Interviewer: The binder covers a patch of helix, strand and loop on the molybdopterin synthase catalytic subunit.

The target sequence is: MERFHCAVTDVAEGPLDPAAAMGFVSDPGFGGMTMFVGRVRDLNHGRVVTGVSYDMFEPLALNGFRDICEDMDTRFGPKVKLYVAHAKGRLGVGDLAVVIAAGTPHRDEAFRACRELIERVKHTSPIWKQEHYEDGDSVWSEGCSLCGVDEAGQNEAAVADGSHDHSHDGHSHGHAGGRASDAEQRSAPGTR

The starting minibinder, 64 residues long, is: MEELEREIEAMYEFLEEKTREVLGEIDPGAEKELLRMLERMMGKSNLRKVKRFLQQVDKFLDQQ

This is the structural model for those sequences.
Amino acid sequence: MERFHCAVTDVAEGPLDPAAAMGFVSDPGFGGMTMFVGRVRDLNHGRVVTGVSYDMFEPLALNGFRDICEDMDTRFGPKVKLYVAHAKGRLGVGDLAVVIAAGTPHRDEAFRACRELIERVKHTSPIWKQEHYEDGDSVWSEGCSLCGVDEAGQNEAAVADGSHDHSHDGHSHGHAGGRASDAEQRSAPGTR
Amino acid sequence: MEELEREIEAMYEFLEEKTREVLGEIDPGAEKELLRMLERMMGKSNLRKVKRFLQQVDKFLDQQ
Repeated sequence: MERFHCAVTDVAEGPLDPAAAMGFVSDPGFGGMTMFVGRVRDLNHGRVVTGVSYDMFEPLALNGFRDICEDMDTRFGPKVKLYVAHAKGRLGVGDLAVVIAAGTPHRDEAFRACRELIERVKHTSPIWKQEHYEDGDSVWSEGCSLCGVDEAGQNEAAVADGSHDHSHDGHSHGHAGGRASDAEQRSAPGTR
Repeated sequence: MEELEREIEAMYEFLEEKTREVLGEIDPGAEKELLRMLERMMGKSNLRKVKRFLQQVDKFLDQQ
């Protein structure tokens, strides 16, 4: 039975399918399942977006997805199923750009695996996107909405001293709900 | 930067042929796909990132 699903789907042939991803990572022995769904938003940097196009060199992108899955398998063991599907072509607002899913025996593993999978796909996949704006302007940029801001760090070598850079984590996940609760986490060995 | 740009152009020409040779029978048109991506990258991406991308393609082709 296949434990990894890695795909690039041209949206002209149909949308990504989160239900299929959930089915793929299911197993009678899995009590944990986590899925991330990336969607095209109607706003980017204060400008109204009408759509996003994605393109990539599919053989390389698919090989990269599989390499990530195989590496994670060596660390999560044979009790993991992983699903990666990324869209290609012109997407409208609300269309699904990427579906990532992980199935594991327990919930902590599912969260960690899904998070690692999306982060590695985001960081290492050679996927380009082009935002389409309401006024008809459009610009190709590096990476999908998932690709990092490592270039900003390189531009500011003097700022590499740990000052704020334009890393993706400060914007996308900085205020994810439950952060204050997690900050009180009991796992801190010090008691607080 | 001008030296890096020439290096990228040379890698591009080499990899177009190599892609056709390695993938042409199992993935027809893969070299056109690579060319399309390179054309988009050359007008927009950091050139060091473009070189890294081409190195990844070369390594991938060697493994096929």

What is that surface like?

Designer: The target's Phe57, Leu60, Pro126 and Trp128 form a nonpolar patch, with acidic Asp55 nearby. All structures and binding outcomes here are computed, not measured. Each round is compared with the reference, the best design so far.

Interviewer: What happens with the binder's leucine 34 to alanine?

Designer: Leu34 rests against the target's Phe57. Predicted affinity decreases sharply, and no reliable pose emerges. Alanine is probably too short to cover the ring.

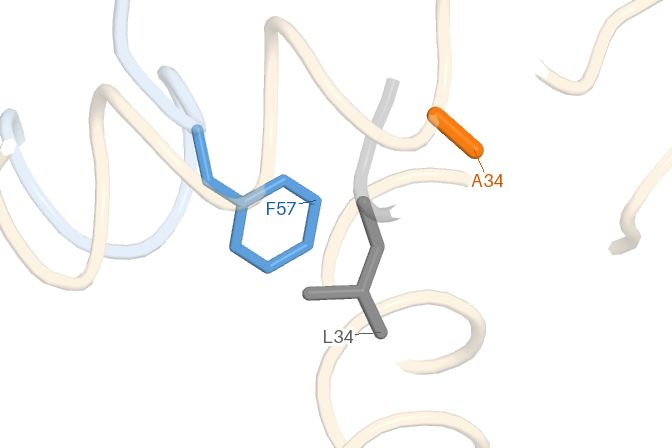
Leucine 34 to alanine is overlaid on the reference pose, with the old side chain gray, the new one orange and target Phe57 blue. Dashes in these pictures mark polar contacts in a single prediction; the discussion ignores those that don't recur across predictions.

Interviewer: And arginine 52 to isoleucine?

Designer: Arg52, in helix 3, has no lasting target contact. Predicted affinity increases, making this the reference. Ile52 also lacks a partner, so the effect seems indirect. The binder shifts, gaining contacts with the target's Phe57, Trp128 and Glu142 while losing some with Glu58 and Pro59.

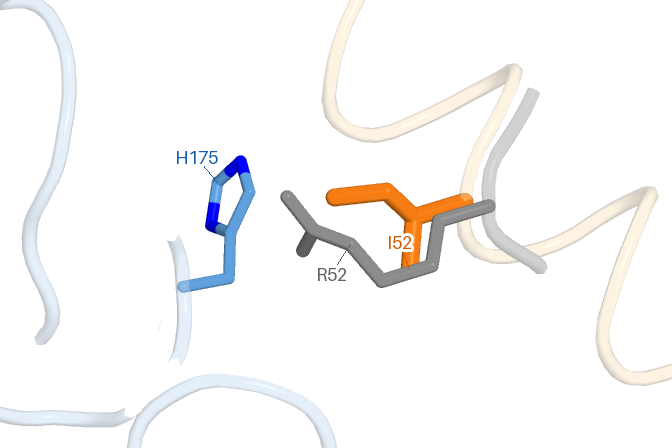
Arginine 52 to isoleucine appears in the new pose with target His175.

Interviewer: What about leucine 34 to arginine, arginine 40 to phenylalanine and glutamine 63 to methionine?

Designer: Leu34 meets target Phe57, Arg40 meets target Asp55 and Trp128, and Gln63 hydrogen-bonds to target Asn63. Predicted affinity decreases greatly, leaving no dependable pose. Burying a charge and removing polar bonds could both contribute.

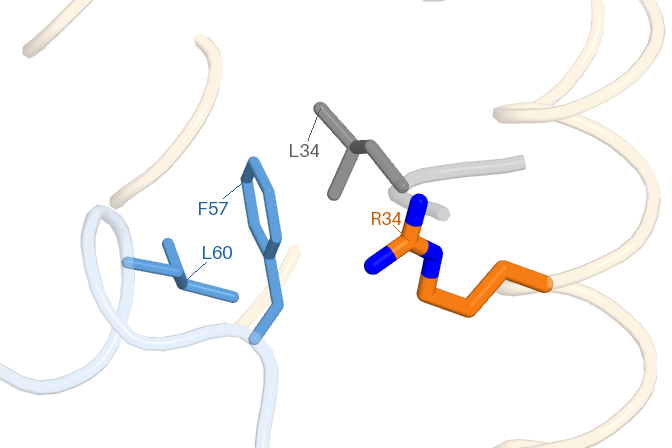
Leucine 34 to arginine is overlaid on the reference pose beside target Phe57 and Leu60.

Interviewer: How does lysine 44 to serine fare?

Designer: Lys44, in a loop, touches target Glu142. There is a large increase in predicted affinity, and the replacement is kept. The binder sits differently, with Ser44 against target Leu146. A smaller loop residue may permit that arrangement.

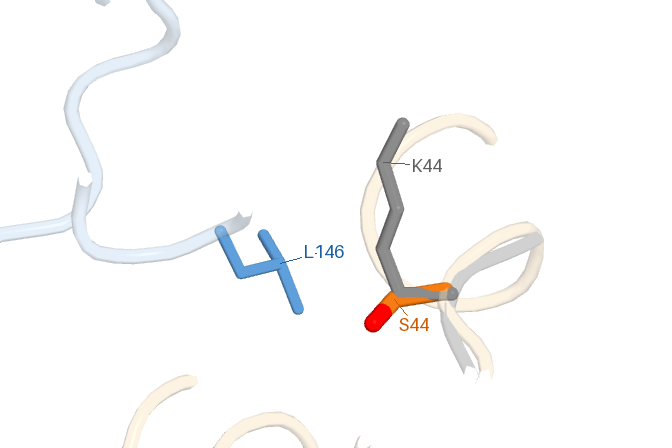
Lysine 44 to serine appears in the new pose with target Leu146.

Interviewer: And arginine 40 to asparagine?

Designer: From helix 2, Arg40 forms a salt bridge with the target's Asp55 and leans on its Trp128. Predicted affinity decreases steeply. Asn40 only grazes the tryptophan in a shifted pose, probably lacking the reach and charge to serve both partners.

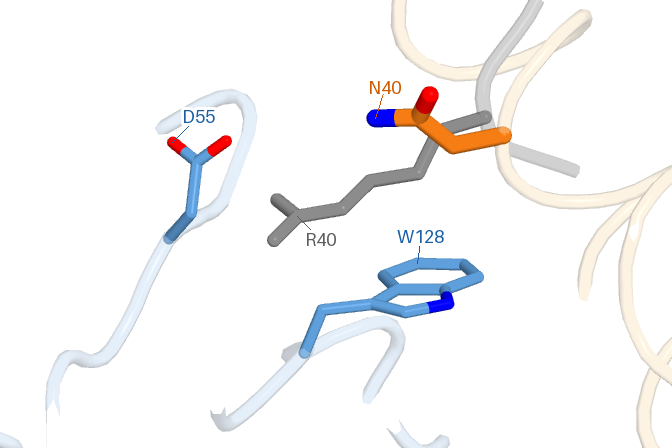
Arginine 40 to asparagine is shown with target Asp55 and Trp128.

Interviewer: Leucine 38 to methionine?

Designer: Leu38, in helix 2, makes no consistent target contact. Predicted affinity decreases. Met38 makes none either, but the binder moves, and its Phe53 trades target Ser125 for Leu60. The contacts offer no clear explanation.

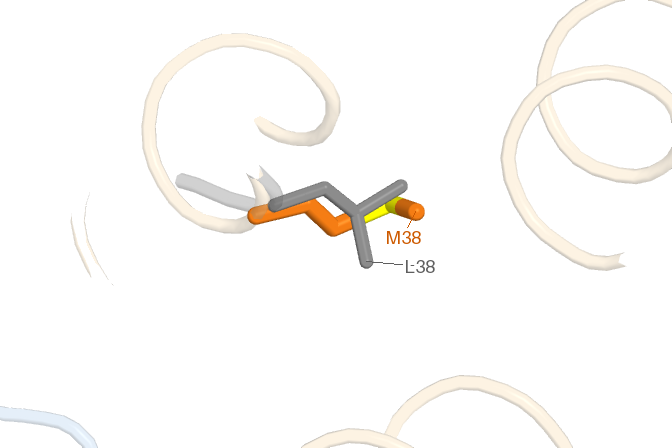
Leucine 38 to methionine is shown with no target residue near enough to draw.

Interviewer: What of glutamate 2 to serine, methionine 37 to isoleucine and lysine 49 to leucine?

Designer: Glu2 has no regular partner. Met37 lies against the target's Met56, Phe57 and Trp128, while Lys49 brushes its His123, Leu146 and Val149. Predicted affinity increases, and all three enter the reference. The pose shifts, with Ser2 still free, Ile37 keeping the same partners and Leu49 skimming target His123. The less flexible isoleucine may suit that nonpolar site, but no replacement can be credited separately.

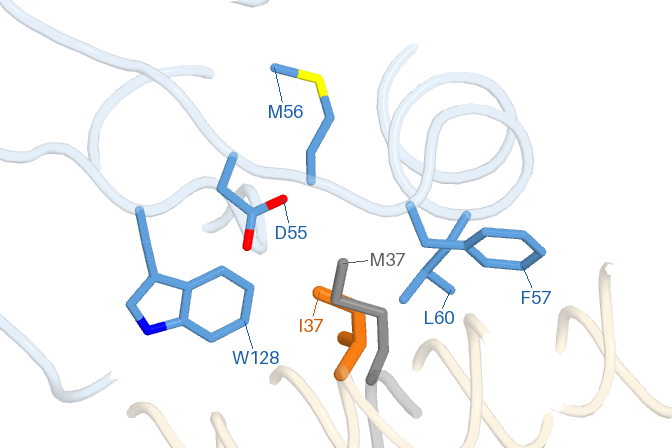
Methionine 37 to isoleucine is shown among target Asp55, Met56, Phe57, Leu60 and Trp128.

Interviewer: Then isoleucine 37 to glutamate, phenylalanine 53 to tyrosine and phenylalanine 60 to leucine?

Designer: Ile37 holds the site just described. On helix 3, Phe53 covers the target's Ser125, Pro126 and Trp128, and Phe60 its Phe57, Pro59, Leu60 and Asn63. Predicted affinity decreases drastically. The binder lies differently, and none of the new residues keeps a stable contact. Added charge and polarity on a nonpolar face may be partly responsible.

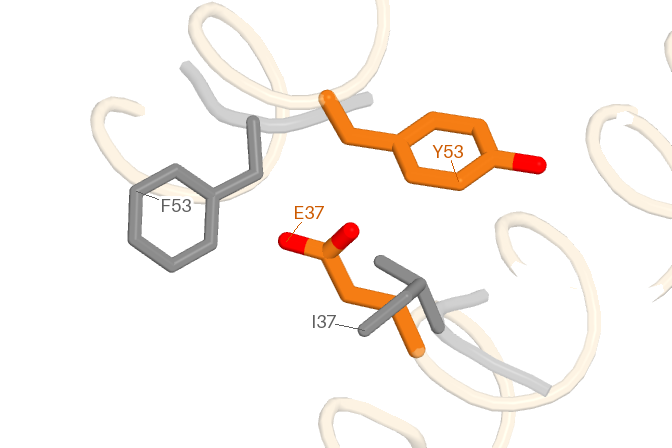
Phenylalanine 53 to tyrosine and isoleucine 37 to glutamate appear in the new pose, with no target residue near enough to draw.

Interviewer: What about phenylalanine 60 to leucine alone?

Designer: The ring spans the target from Phe57 to Asn63. Without it, predicted affinity decreases sharply. The new leucine retains target Leu60 and Asn63 but loses Phe57 and Pro59, suggesting it is too small. The shift also brings binder Glu33 near the similarly charged target Asp55.

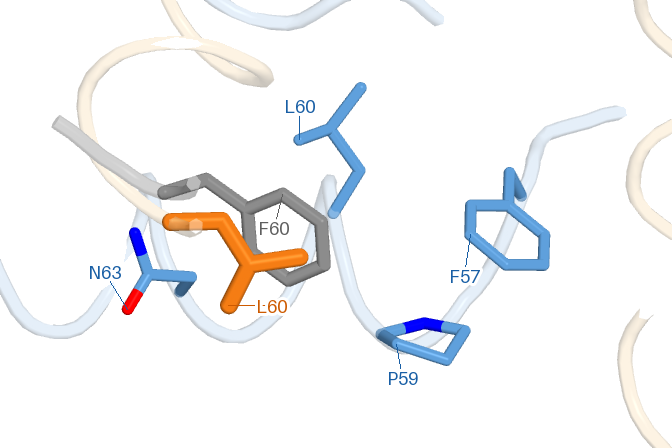
Phenylalanine 60 to leucine is shown with target Phe57, Pro59, Leu60 and Asn63.

Interviewer: And arginine 36 to leucine, methionine 41 to lysine and phenylalanine 53 to alanine?

Designer: Arg36 makes a salt bridge with target Asp55, while Met41 and Phe53 both touch target Trp128. This round brings a large decrease in predicted affinity, and the binder's placement is uncertain. Losing the bridge and the packing together is a plausible cause.

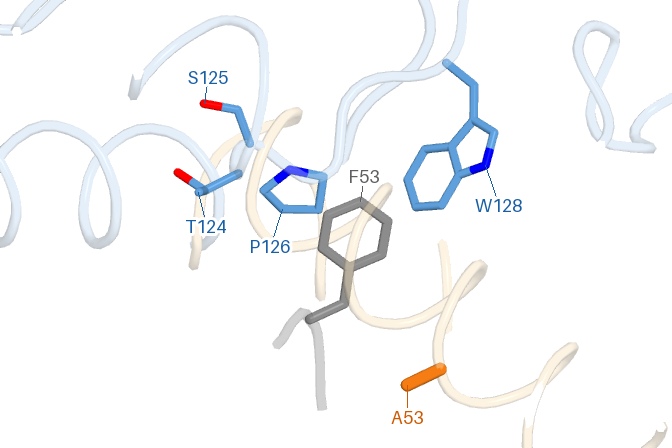
Phenylalanine 53 to alanine is overlaid on the reference pose near target Thr124, Ser125, Pro126 and Trp128.

Interviewer: Glutamate 33 to leucine?

Designer: Glu33, in helix 2, lies against target Phe57. Predicted affinity decreases strongly. Leu33 keeps that contact, but the binder moves, gaining contacts with target Glu142 and Leu146 while its Phe53 leaves target Trp128. That loss may outweigh the gains.

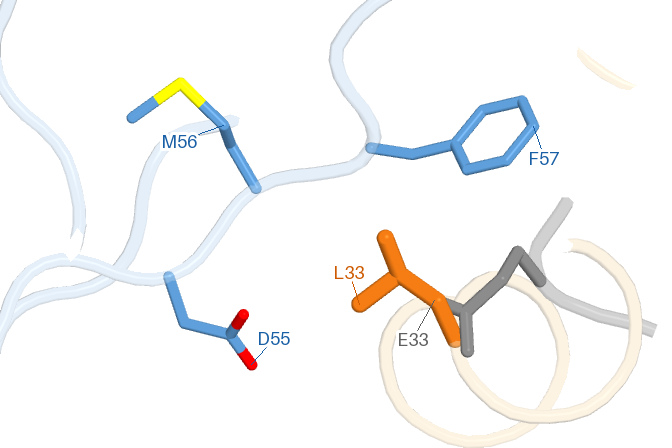
Glutamate 33 to leucine is shown beside target Asp55, Met56 and Phe57.

Interviewer: How about alanine 30 to leucine, isoleucine 37 to phenylalanine and glutamine 63 to leucine?

Designer: Ala30 and Ile37 both touch target Phe57, and Gln63 bonds to target Asn63. Predicted affinity decreases greatly. In a shifted pose, Leu30 keeps its partner, Phe37 exchanges target Met56 for Leu60 and Pro126, and Leu63 loses contact. Crowding or the missing hydrogen bond could be responsible.

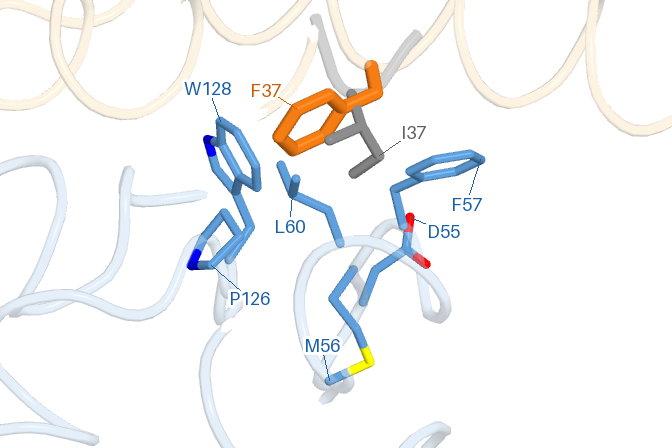
Isoleucine 37 to phenylalanine is shown among target Met56, Phe57, Leu60, Pro126 and Trp128.

Interviewer: What does phenylalanine 53 to valine do?

Designer: Phe53 covers the target's Ser125, Pro126 and Trp128. The decrease in predicted affinity is large, and no convincing pose remains. Valine probably cannot span that surface, and it also suits helices less well.

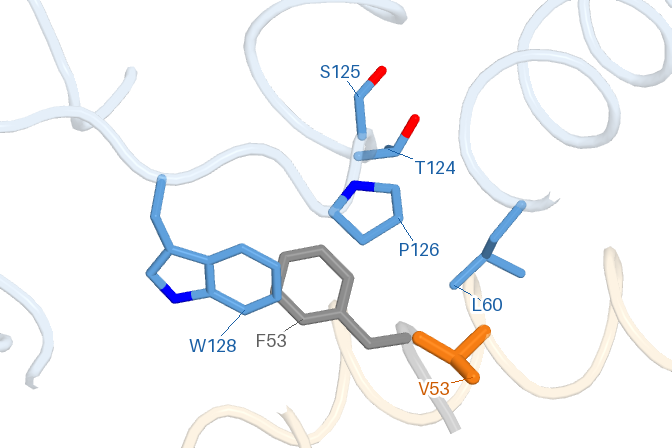
Phenylalanine 53 to valine is overlaid on the reference pose near target Ser125, Pro126 and Trp128.

Interviewer: And serine 45 to glycine, phenylalanine 53 to serine and phenylalanine 60 to leucine?

Designer: Ser45, in a loop, has no settled partner, while the rings cover the patches around target Pro126 and Pro59. Predicted affinity decreases steeply. As the binder shifts, Gly45 grazes target Glu156, Ser53 only brushes target Pro126, and the new leucine misses target Asn63. Losing both rings probably matters, since replacing either alone is costly.

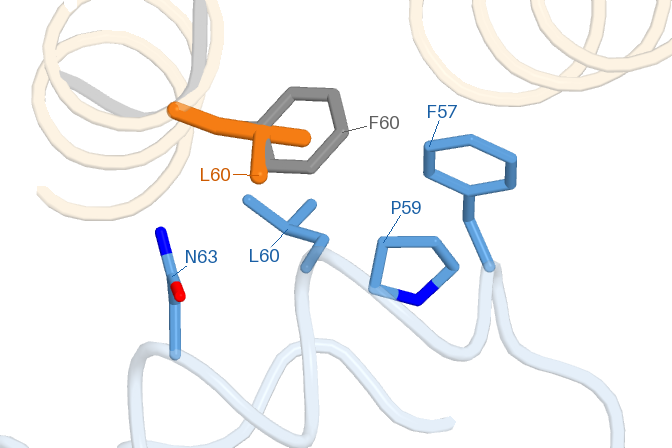
Phenylalanine 60 to leucine appears in the new pose with target Phe57, Pro59, Leu60 and Asn63.

Interviewer: What about alanine 30 to threonine, serine 45 to arginine and phenylalanine 53 to tryptophan?

Designer: Ala30 touches target Phe57, Ser45 is free, and Phe53 covers the patch around target Pro126. Predicted affinity decreases. Thr30 and Trp53 preserve those contacts, Trp53 adds a hydrogen bond to the target's Thr124 backbone, and Arg45 forms a salt bridge with target Glu142. However, binder Gln56, Lys59 and Phe60 lose contacts with target Thr124, Asp67 and Leu60, respectively. The larger ring may displace helix 3, though its effect is not isolated.

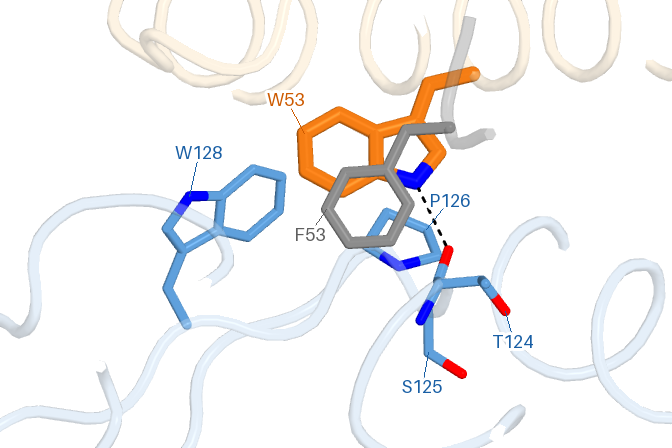
Phenylalanine 53 to tryptophan is shown with target Thr124, Ser125, Pro126 and Trp128.

Interviewer: Glutamine 56 to phenylalanine?

Designer: Gln56 hydrogen-bonds to the backbone of target Thr124. Predicted affinity decreases sharply. Phe56 settles against the target's Leu60, Asn63 and Gly64, while binder Lys59 stops packing against target Asp67. The added bulk apparently cannot make up for the lost bond.

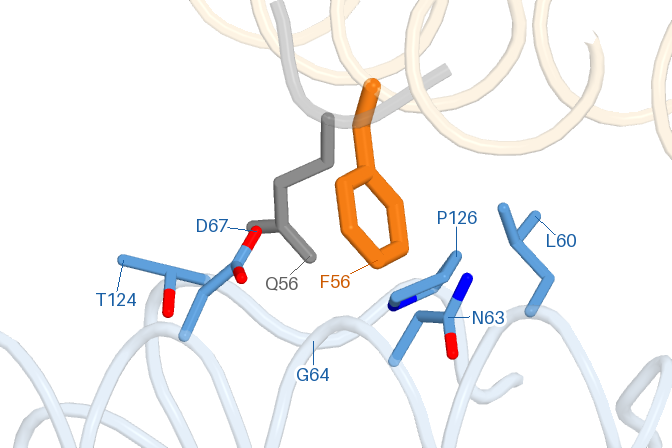
Glutamine 56 to phenylalanine is shown among target Leu60, Asn63, Gly64, Asp67 and Thr124.

Interviewer: Which design ranks highest overall?

Designer: The one carrying Ser2, Ile37, Ser44, Leu49 and Ile52, whose predicted affinity increases greatly over the start and whose interface is modelled with confidence.

Its sequence is: MSELEREIEAMYEFLEEKTREVLGEIDPGAEKELLRILERMMGSSNLRLVKIFLQQVDKFLDQQ

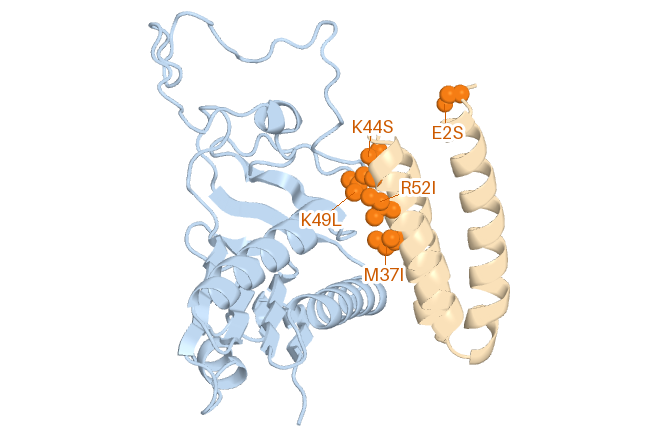
The whole complex shows the target in pale blue and the binder in pale orange, with side chains that differ from the start as orange spheres.

Interviewer: So what does this target want from a binder?

Designer: The predictions favor a closely fitted nonpolar center. On helix 2, Ala30, Leu34 and Ile37 surround target Phe57, while Ile37 and Met41 meet target Trp128. On helix 3, they favor phenylalanine at both 53 and 60.

Around that center, they favor polar side chains: Arg36 and Arg40 for target Asp55, Gln56 for the target's Thr124 backbone, and glutamate over leucine at 33. Lys59 and Gln63 pair with target Asp67 and Asn63, although their individual contributions, like that of Arg36, are untested. Serine at 44 and isoleucine at 52 seem to help by influencing the pose.

The predictions argue against shrinking Leu34, Phe53 or Phe60, shortening and neutralizing Arg40, or trading Gln56's hydrogen bond for bulk. Charge in the nonpolar center also looks unfavorable, though that evidence comes only from combined replacements.